# A minibinder on the strands of a DUF1292 protein

The surface covered by the binder was mostly β-strand, mixing charged side chains with aromatic and aliphatic ones and bordered by loops. It belonged to a DUF1292 domain-containing protein from Paenibacillus, and the binder was a helical miniprotein of 66 residues.

Target sequence: MMKYGAEHEEHQFDLKFREAEERGQWRDLYLDLTFKAGQAQPEDLEDPSVLVICNQHGDIVQIVLHDGGCDCEFQFTPMEKAQIEDFVAKHVSV

Starting binder sequence: NLLFRRRRYGVRTILRTILEYLKMMGDKEAIQIAETELEEIKEEVKEDEEAKRLEEEILKIIKEIQ

All structures here were predicted, and the binding outcomes were computed from their interfaces rather than measured. Each mutation was made in the binder and judged against the current lead, initially the starting design.

## The binder's loop and helices along the strands

The first mutant changed arginine 8 to lysine, and predicted binding was essentially unchanged. In the loop after the binder's first helix, Arg8 had formed a salt bridge with target Glu19 and rested against Tyr30. Lysine kept the Tyr30 contact and traded the bridge for backbone hydrogen bonds involving target His66 and Asp71, apparently an even exchange. The starting design remained the current lead.

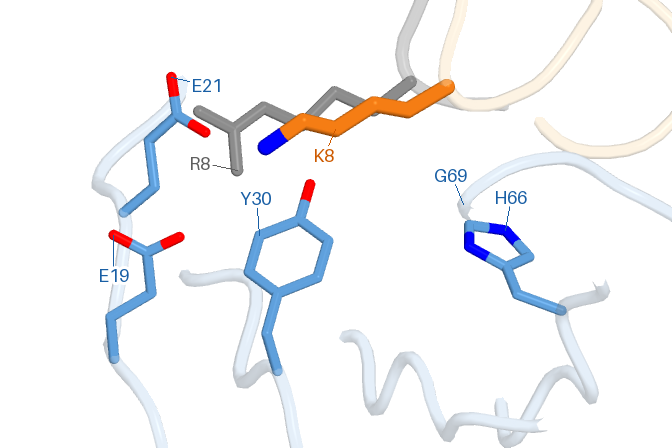
Arginine 8 to lysine near target Glu19, Tyr30 and His66, with the old side chain in gray, the new one in orange and target residues in blue. Here and below, any dashes link polar atoms that lie close in one sampled model; the description keeps to bonds found in a majority of the models.

Changing glutamate 37 to lysine, in the third helix, reduced predicted binding. Glutamate had hydrogen-bonded to target Trp26, whose indole NH is a donor. Lysine cannot accept such a bond, a plausible cause, although the mutant could not be placed reliably on the target.

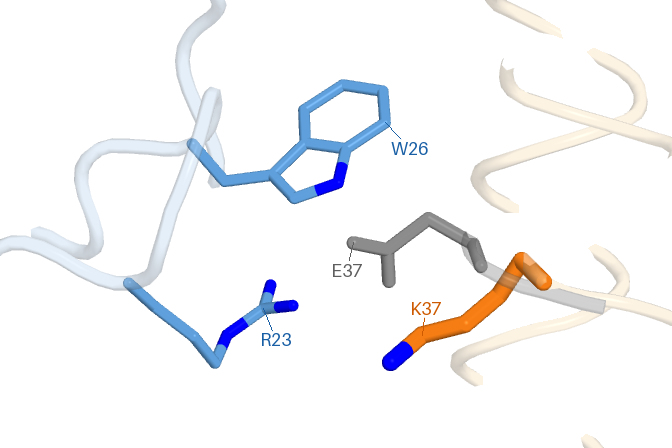
Glutamate 37 to lysine, with target Arg23 and Trp26.

With methionine 24 to phenylalanine, predicted binding was reduced. This second-helix methionine had lain against target Val61. A rigid ring may fit there less easily than a flexible chain, but the modelled complex was too uncertain to show it.

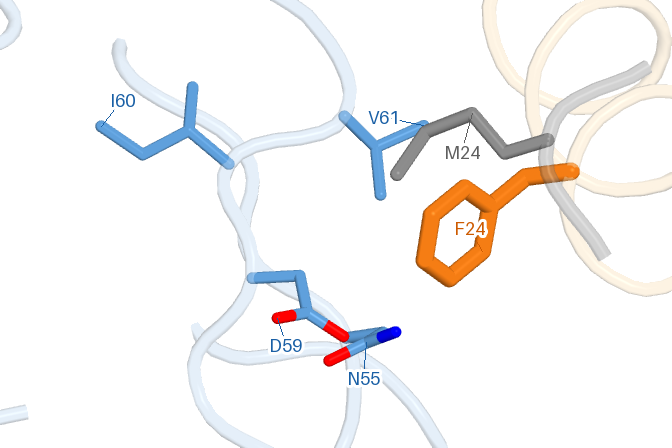
Methionine 24 to phenylalanine, beside target Asn55, Asp59, Ile60 and Val61.

Arginine 8 to tryptophan left predicted binding about the same, and was not kept. Tryptophan made no lasting contact with the target, which suggested that arginine's interactions with Glu19 and Tyr30 had brought little net benefit.

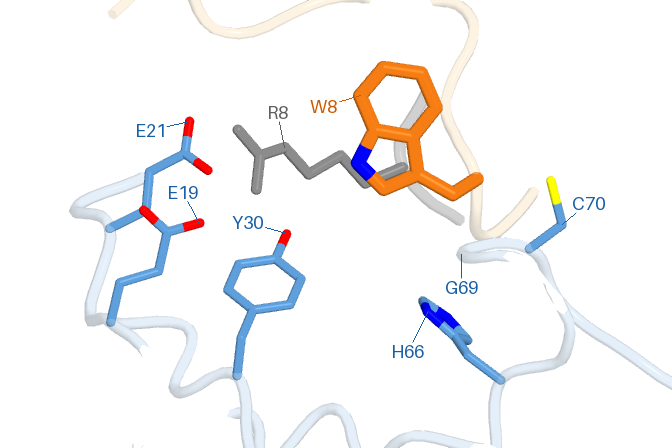
Arginine 8 to tryptophan, near target Glu19, Glu21 and Tyr30.

The mutation of threonine 13 to aspartate reduced predicted binding. From the second helix, threonine had hydrogen-bonded to target Asp71. No dependable arrangement emerged for the mutant, but replacing a hydroxyl with a carboxylate probably set negative charges against each other.

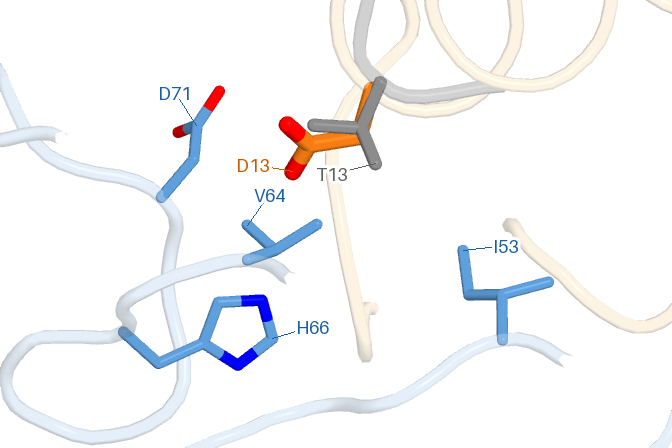
Threonine 13 to aspartate, with target Ile53, Val64, His66 and Asp71.

## Around target Asp71 and Val61

When arginine 8 went to glycine, predicted binding improved. The side-chain contacts with target Glu19 and Tyr30 gave way to a hydrogen bond between the backbones of Gly8 and target Asp71. Meanwhile, binder Arg7 formed salt bridges with target Glu19 and Glu21, despite approaching the positively charged Arg18. Lysine had made that backbone bond without benefit, so glycine's advantage may have been the freedom it gave the loop and its neighbors to settle. This mutant became the current lead.

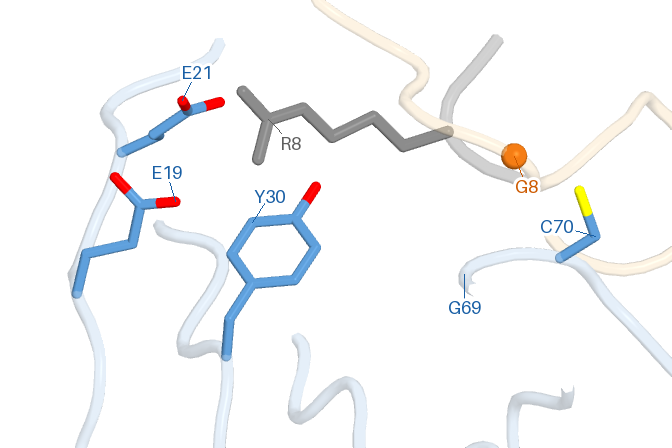
Arginine 8 to glycine, near target Glu19, Glu21, Tyr30 and Gly69.

Glycine 10 to serine improved predicted binding and was carried forward. This loop position kept its backbone hydrogen bond to target Asp71 and added one from the side chain, as suits a small hydroxyl facing a carboxylate. Binder Arg7 also gained a hydrogen bond to target Tyr30 and moved away from Arg18, which may have contributed.

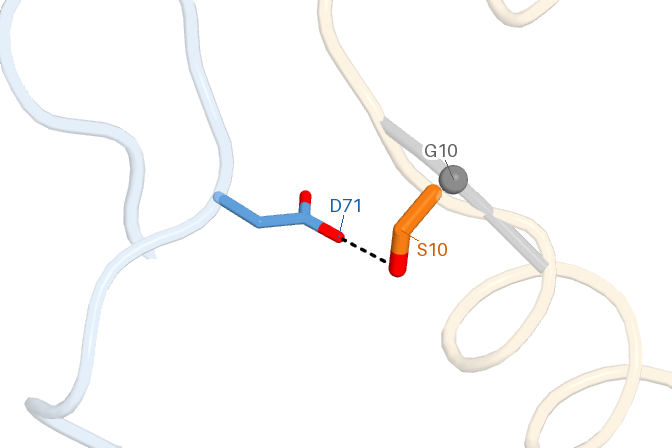
Glycine 10 to serine, beside target Asp71.

For glutamate 20 to asparagine, in the second helix, predicted binding was improved. Glutamate had only grazed target Val61 and Gln62, whereas asparagine nestled against Val61 and hydrogen-bonded to its backbone. A short, neutral amide can donate as well as accept, which probably suited the exposed backbone of this strand. The mutation joined the current lead.

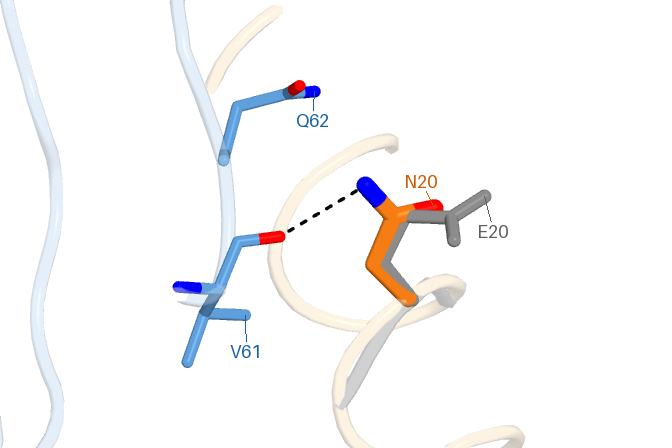
Glutamate 20 to asparagine, with target Val61 and Gln62.

Serine 10 to alanine reduced predicted binding. Alanine still touched target Asp71, but neither its side chain nor its backbone hydrogen-bonded there. The binder shifted, losing the Gly8 backbone bond and the bridge from Arg7 to target Glu21. The hydroxyl thus seemed to help hold the whole loop in place.

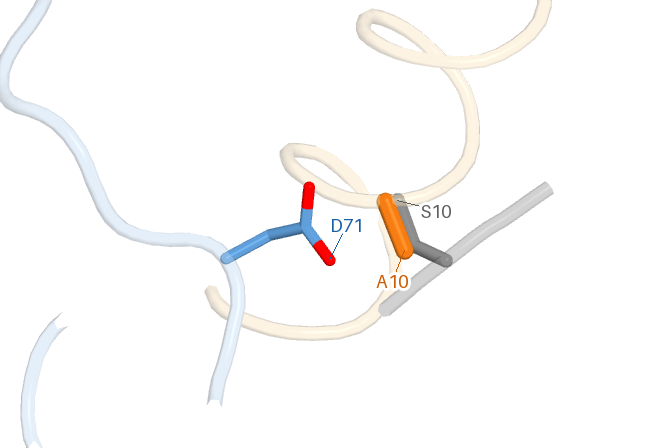
Serine 10 to alanine, beside target Asp71.

Replacing the next loop residue tested, tyrosine 9 to isoleucine, improved predicted binding. Tyrosine had hydrogen-bonded to target Arg23 and Asp28 and leaned on Arg23, Leu51 and His66. Isoleucine kept only the hydrophobic contact with Leu51, while binder Ser10 settled against target Asp71 and Arg7 again approached Arg18. A compact side chain may have let the loop seat better, though the contacts alone did not explain the gain. The mutant became the current lead, a reminder that more hydrogen bonds need not mean a better design.

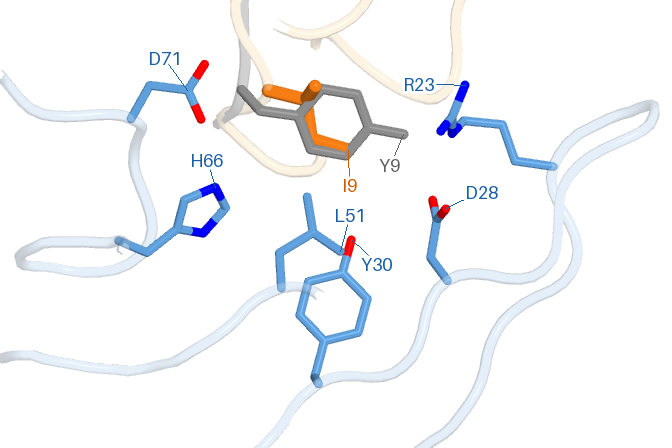
Tyrosine 9 to isoleucine, among target Arg23, Asp28, Leu51 and His66.

## Helix packing and the surface near target Trp26

Methionine 24 to isoleucine sharply reduced predicted binding. Isoleucine still met target Val61, but the binder shifted: its Leu3 left target Arg23 for Trp26 and Ile53, and its Arg7 lost the bridge to Glu19. Taken with phenylalanine, this suggested that the site needed methionine's slender, unbranched shape as well as its hydrophobicity.

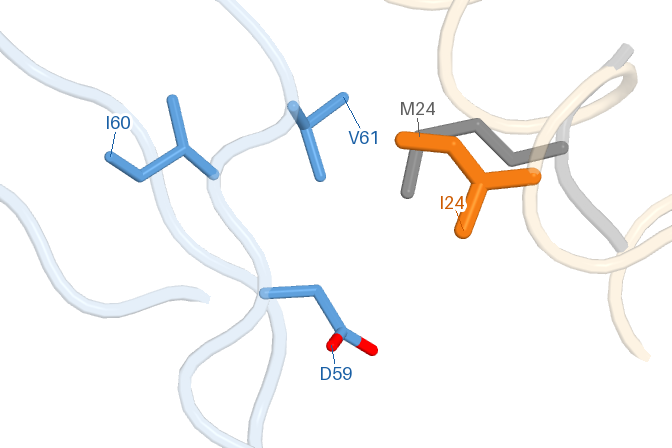
Methionine 24 to isoleucine, with target Asp59, Ile60 and Val61.

The reversion of glycine 8 to arginine reduced predicted binding. Arginine merely brushed target Gly69, Cys70 and Asp71, without recovering its original salt bridge. The backbone bond to Asp71 disappeared, as did the contact between binder Leu3 and target Arg23, consistent with a loop that fitted best with no side chain here.

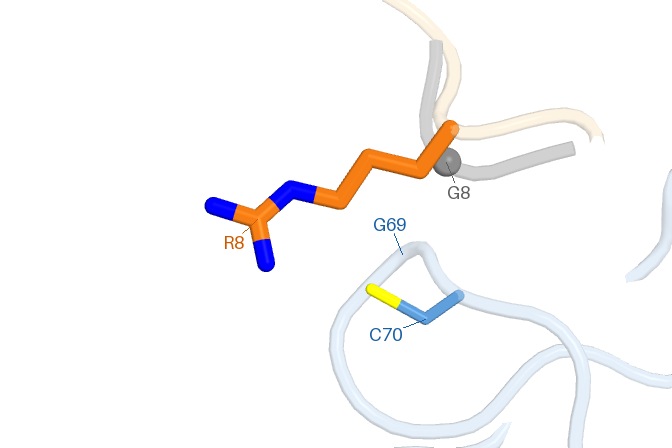
Glycine 8 to arginine, near target Gly69 and Cys70.

With glutamate 37 to tryptophan, predicted binding was greatly reduced. Glutamate in the current lead both touched target Trp26 and hydrogen-bonded to it, whereas tryptophan only touched it. The binder moved, and its Arg7 lost the bridges to target Glu19 and Glu21. Aromatic contact was apparently no substitute for an acceptor.

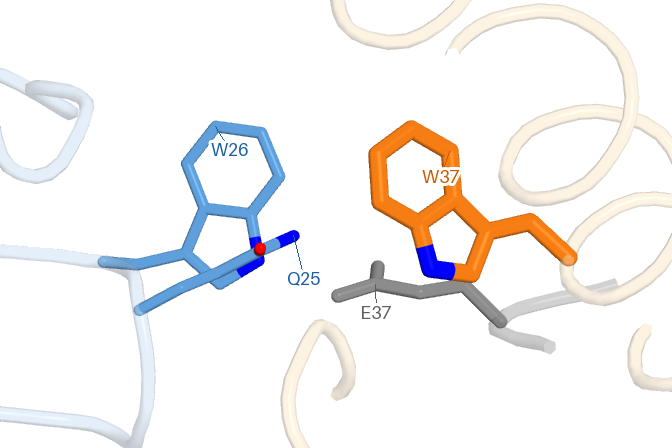
Glutamate 37 to tryptophan, beside target Gln25 and Trp26.

Glutamate 37 to alanine caused a large reduction in predicted binding. Alanine made no steady contact with the target, and the Arg7 bridges were lost again. A new bridge from binder Arg6 to target Asp28 did not compensate. Small, large and positive replacements had all fared worse, pointing to the hydrogen bond with Trp26 as the likely requirement.

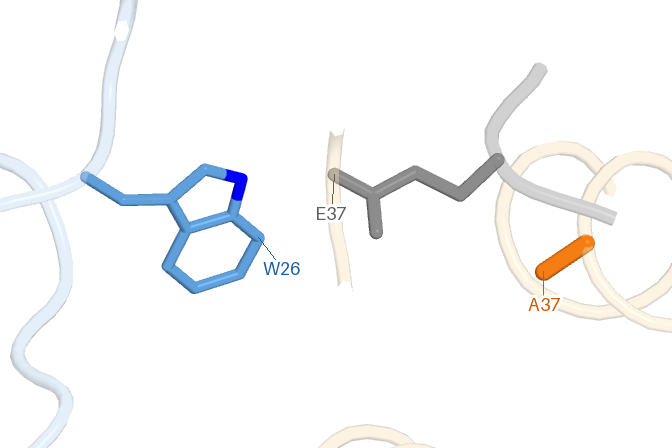
Glutamate 37 to alanine, with target Trp26.

## The binder's first helix and adjoining loop

Leucine 3 to methionine made no appreciable difference to predicted binding. Both side chains lay against target Glu21 and Arg23, presumably along their hydrocarbon portions. Binder Arg6 gained a salt bridge to Glu21 without evident benefit, and the current lead kept leucine.

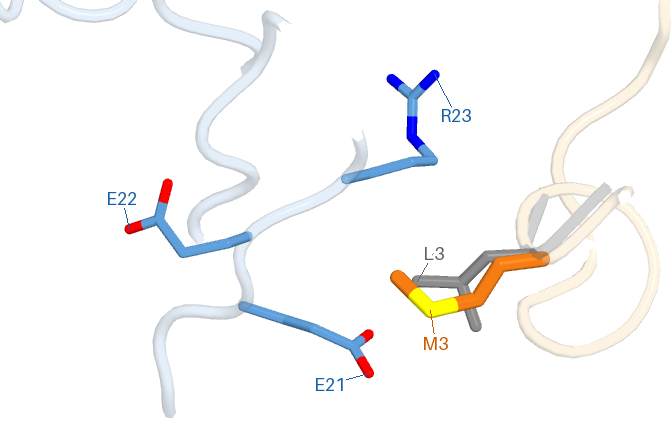
Leucine 3 to methionine, against target Glu21, Glu22 and Arg23.

Predicted binding was reduced by serine 10 to lysine. Lysine stayed against target Asp71 and kept the backbone hydrogen bond, but lost the side-chain bond and formed no salt bridge. Binder Asn20 also stopped nestling against target Val61. Opposite charge seemed less useful here than a short donor in the proper position.

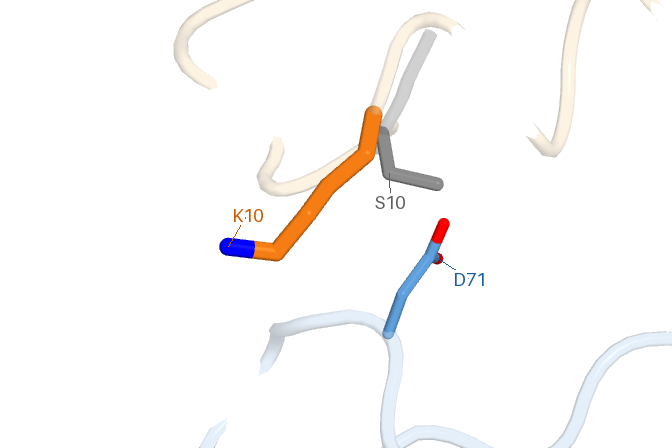
Serine 10 to lysine, beside target Asp71.

Glycine 8 to serine led to reduced predicted binding. The backbone bond to target Asp71 vanished with no stable contact in its place, and binder Arg7 lost its bridge to target Glu21 and its hydrogen bond to Tyr30. Even a small side chain appeared to disturb the loop.

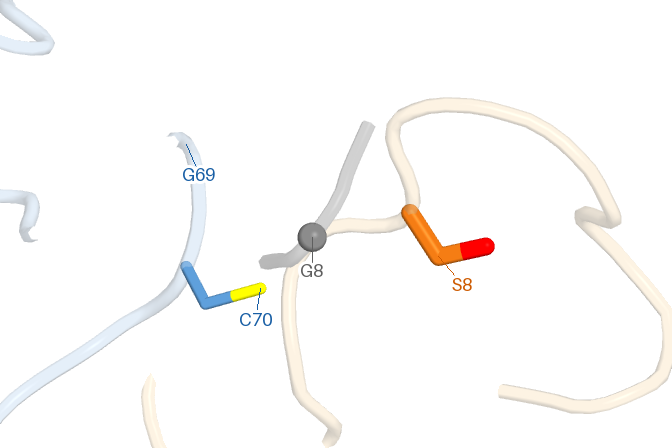
Glycine 8 to serine, near target Gly69 and Cys70.

In the glycine 8 to valine mutant, predicted binding was reduced. Valine skimmed target Tyr30, His66 and the loop from Gly69 to Asp71, without the backbone bond. Binder Arg7 lost its salt bridges as well. Glycine can adopt backbone angles that are costly for other residues, which could explain why none tried here matched it.

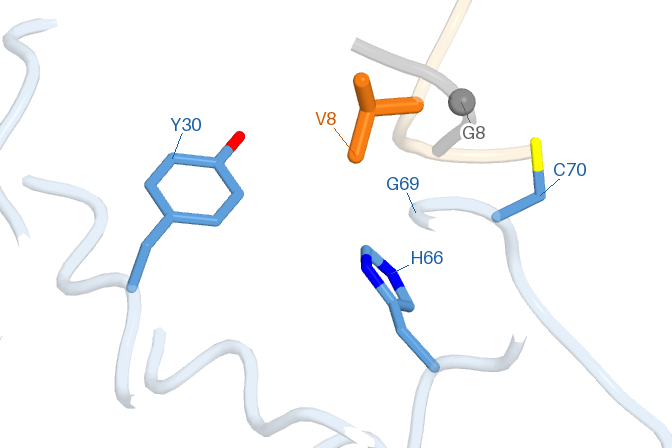
Glycine 8 to valine, among target Tyr30, His66, Gly69 and Cys70.

Serine 10 to tyrosine strongly reduced predicted binding. Tyrosine remained against target Asp71 with the backbone bond intact, but the side-chain bond was gone, as was the bond from binder Arg7 to target Tyr30. Its hydroxyl, at the far end of a ring, was probably too distant to stand in for serine's.

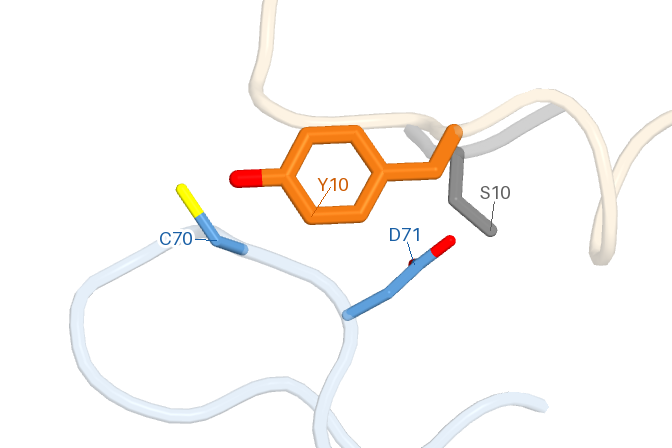
Serine 10 to tyrosine, with target Cys70 and Asp71.

## The interface as a whole

The best design combined arginine 8 to glycine, tyrosine 9 to isoleucine, glycine 10 to serine and glutamate 20 to asparagine. Its predicted binding was greatly improved over the start, and its interface was modelled with confidence.

Final binder sequence: NLLFRRRGISVRTILRTILNYLKMMGDKEAIQIAETELEEIKEEVKEDEEAKRLEEEILKIIKEIQ

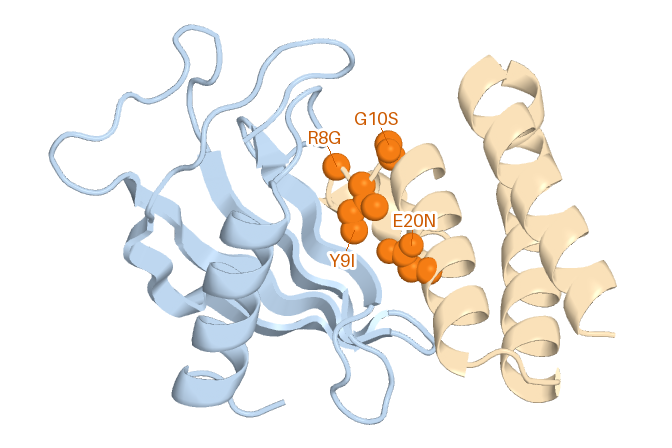
The final complex, with the target in pale blue, the binder in pale orange and side chains that differ from the start as orange spheres.

The predictions favored a compact binder loop fitted to target Asp71: glycine at position 8 for a backbone hydrogen bond, serine at 10 as a short donor, and threonine at 13 just beyond. Between them, the aliphatic Ile9 covered target Leu51. Binder Arg7, never itself mutated, supplied positive charge to target Glu19 and Glu21, while position 3 accepted leucine or methionine.

Along the helices, the models favored a neutral amide at position 20 for the backbone of target Val61, flexible methionine at 24 against that same valine, and glutamate at 37 as an acceptor for target Trp26. Binder Thr17 and Tyr21 also covered Trp26 and Val61, though neither was varied. The changes to avoid, by these predictions, were a side chain at position 8, loss of the short hydroxyl at 10, negative charge at 13, a ring or β-branch at 24, and removal of the acceptor at 37.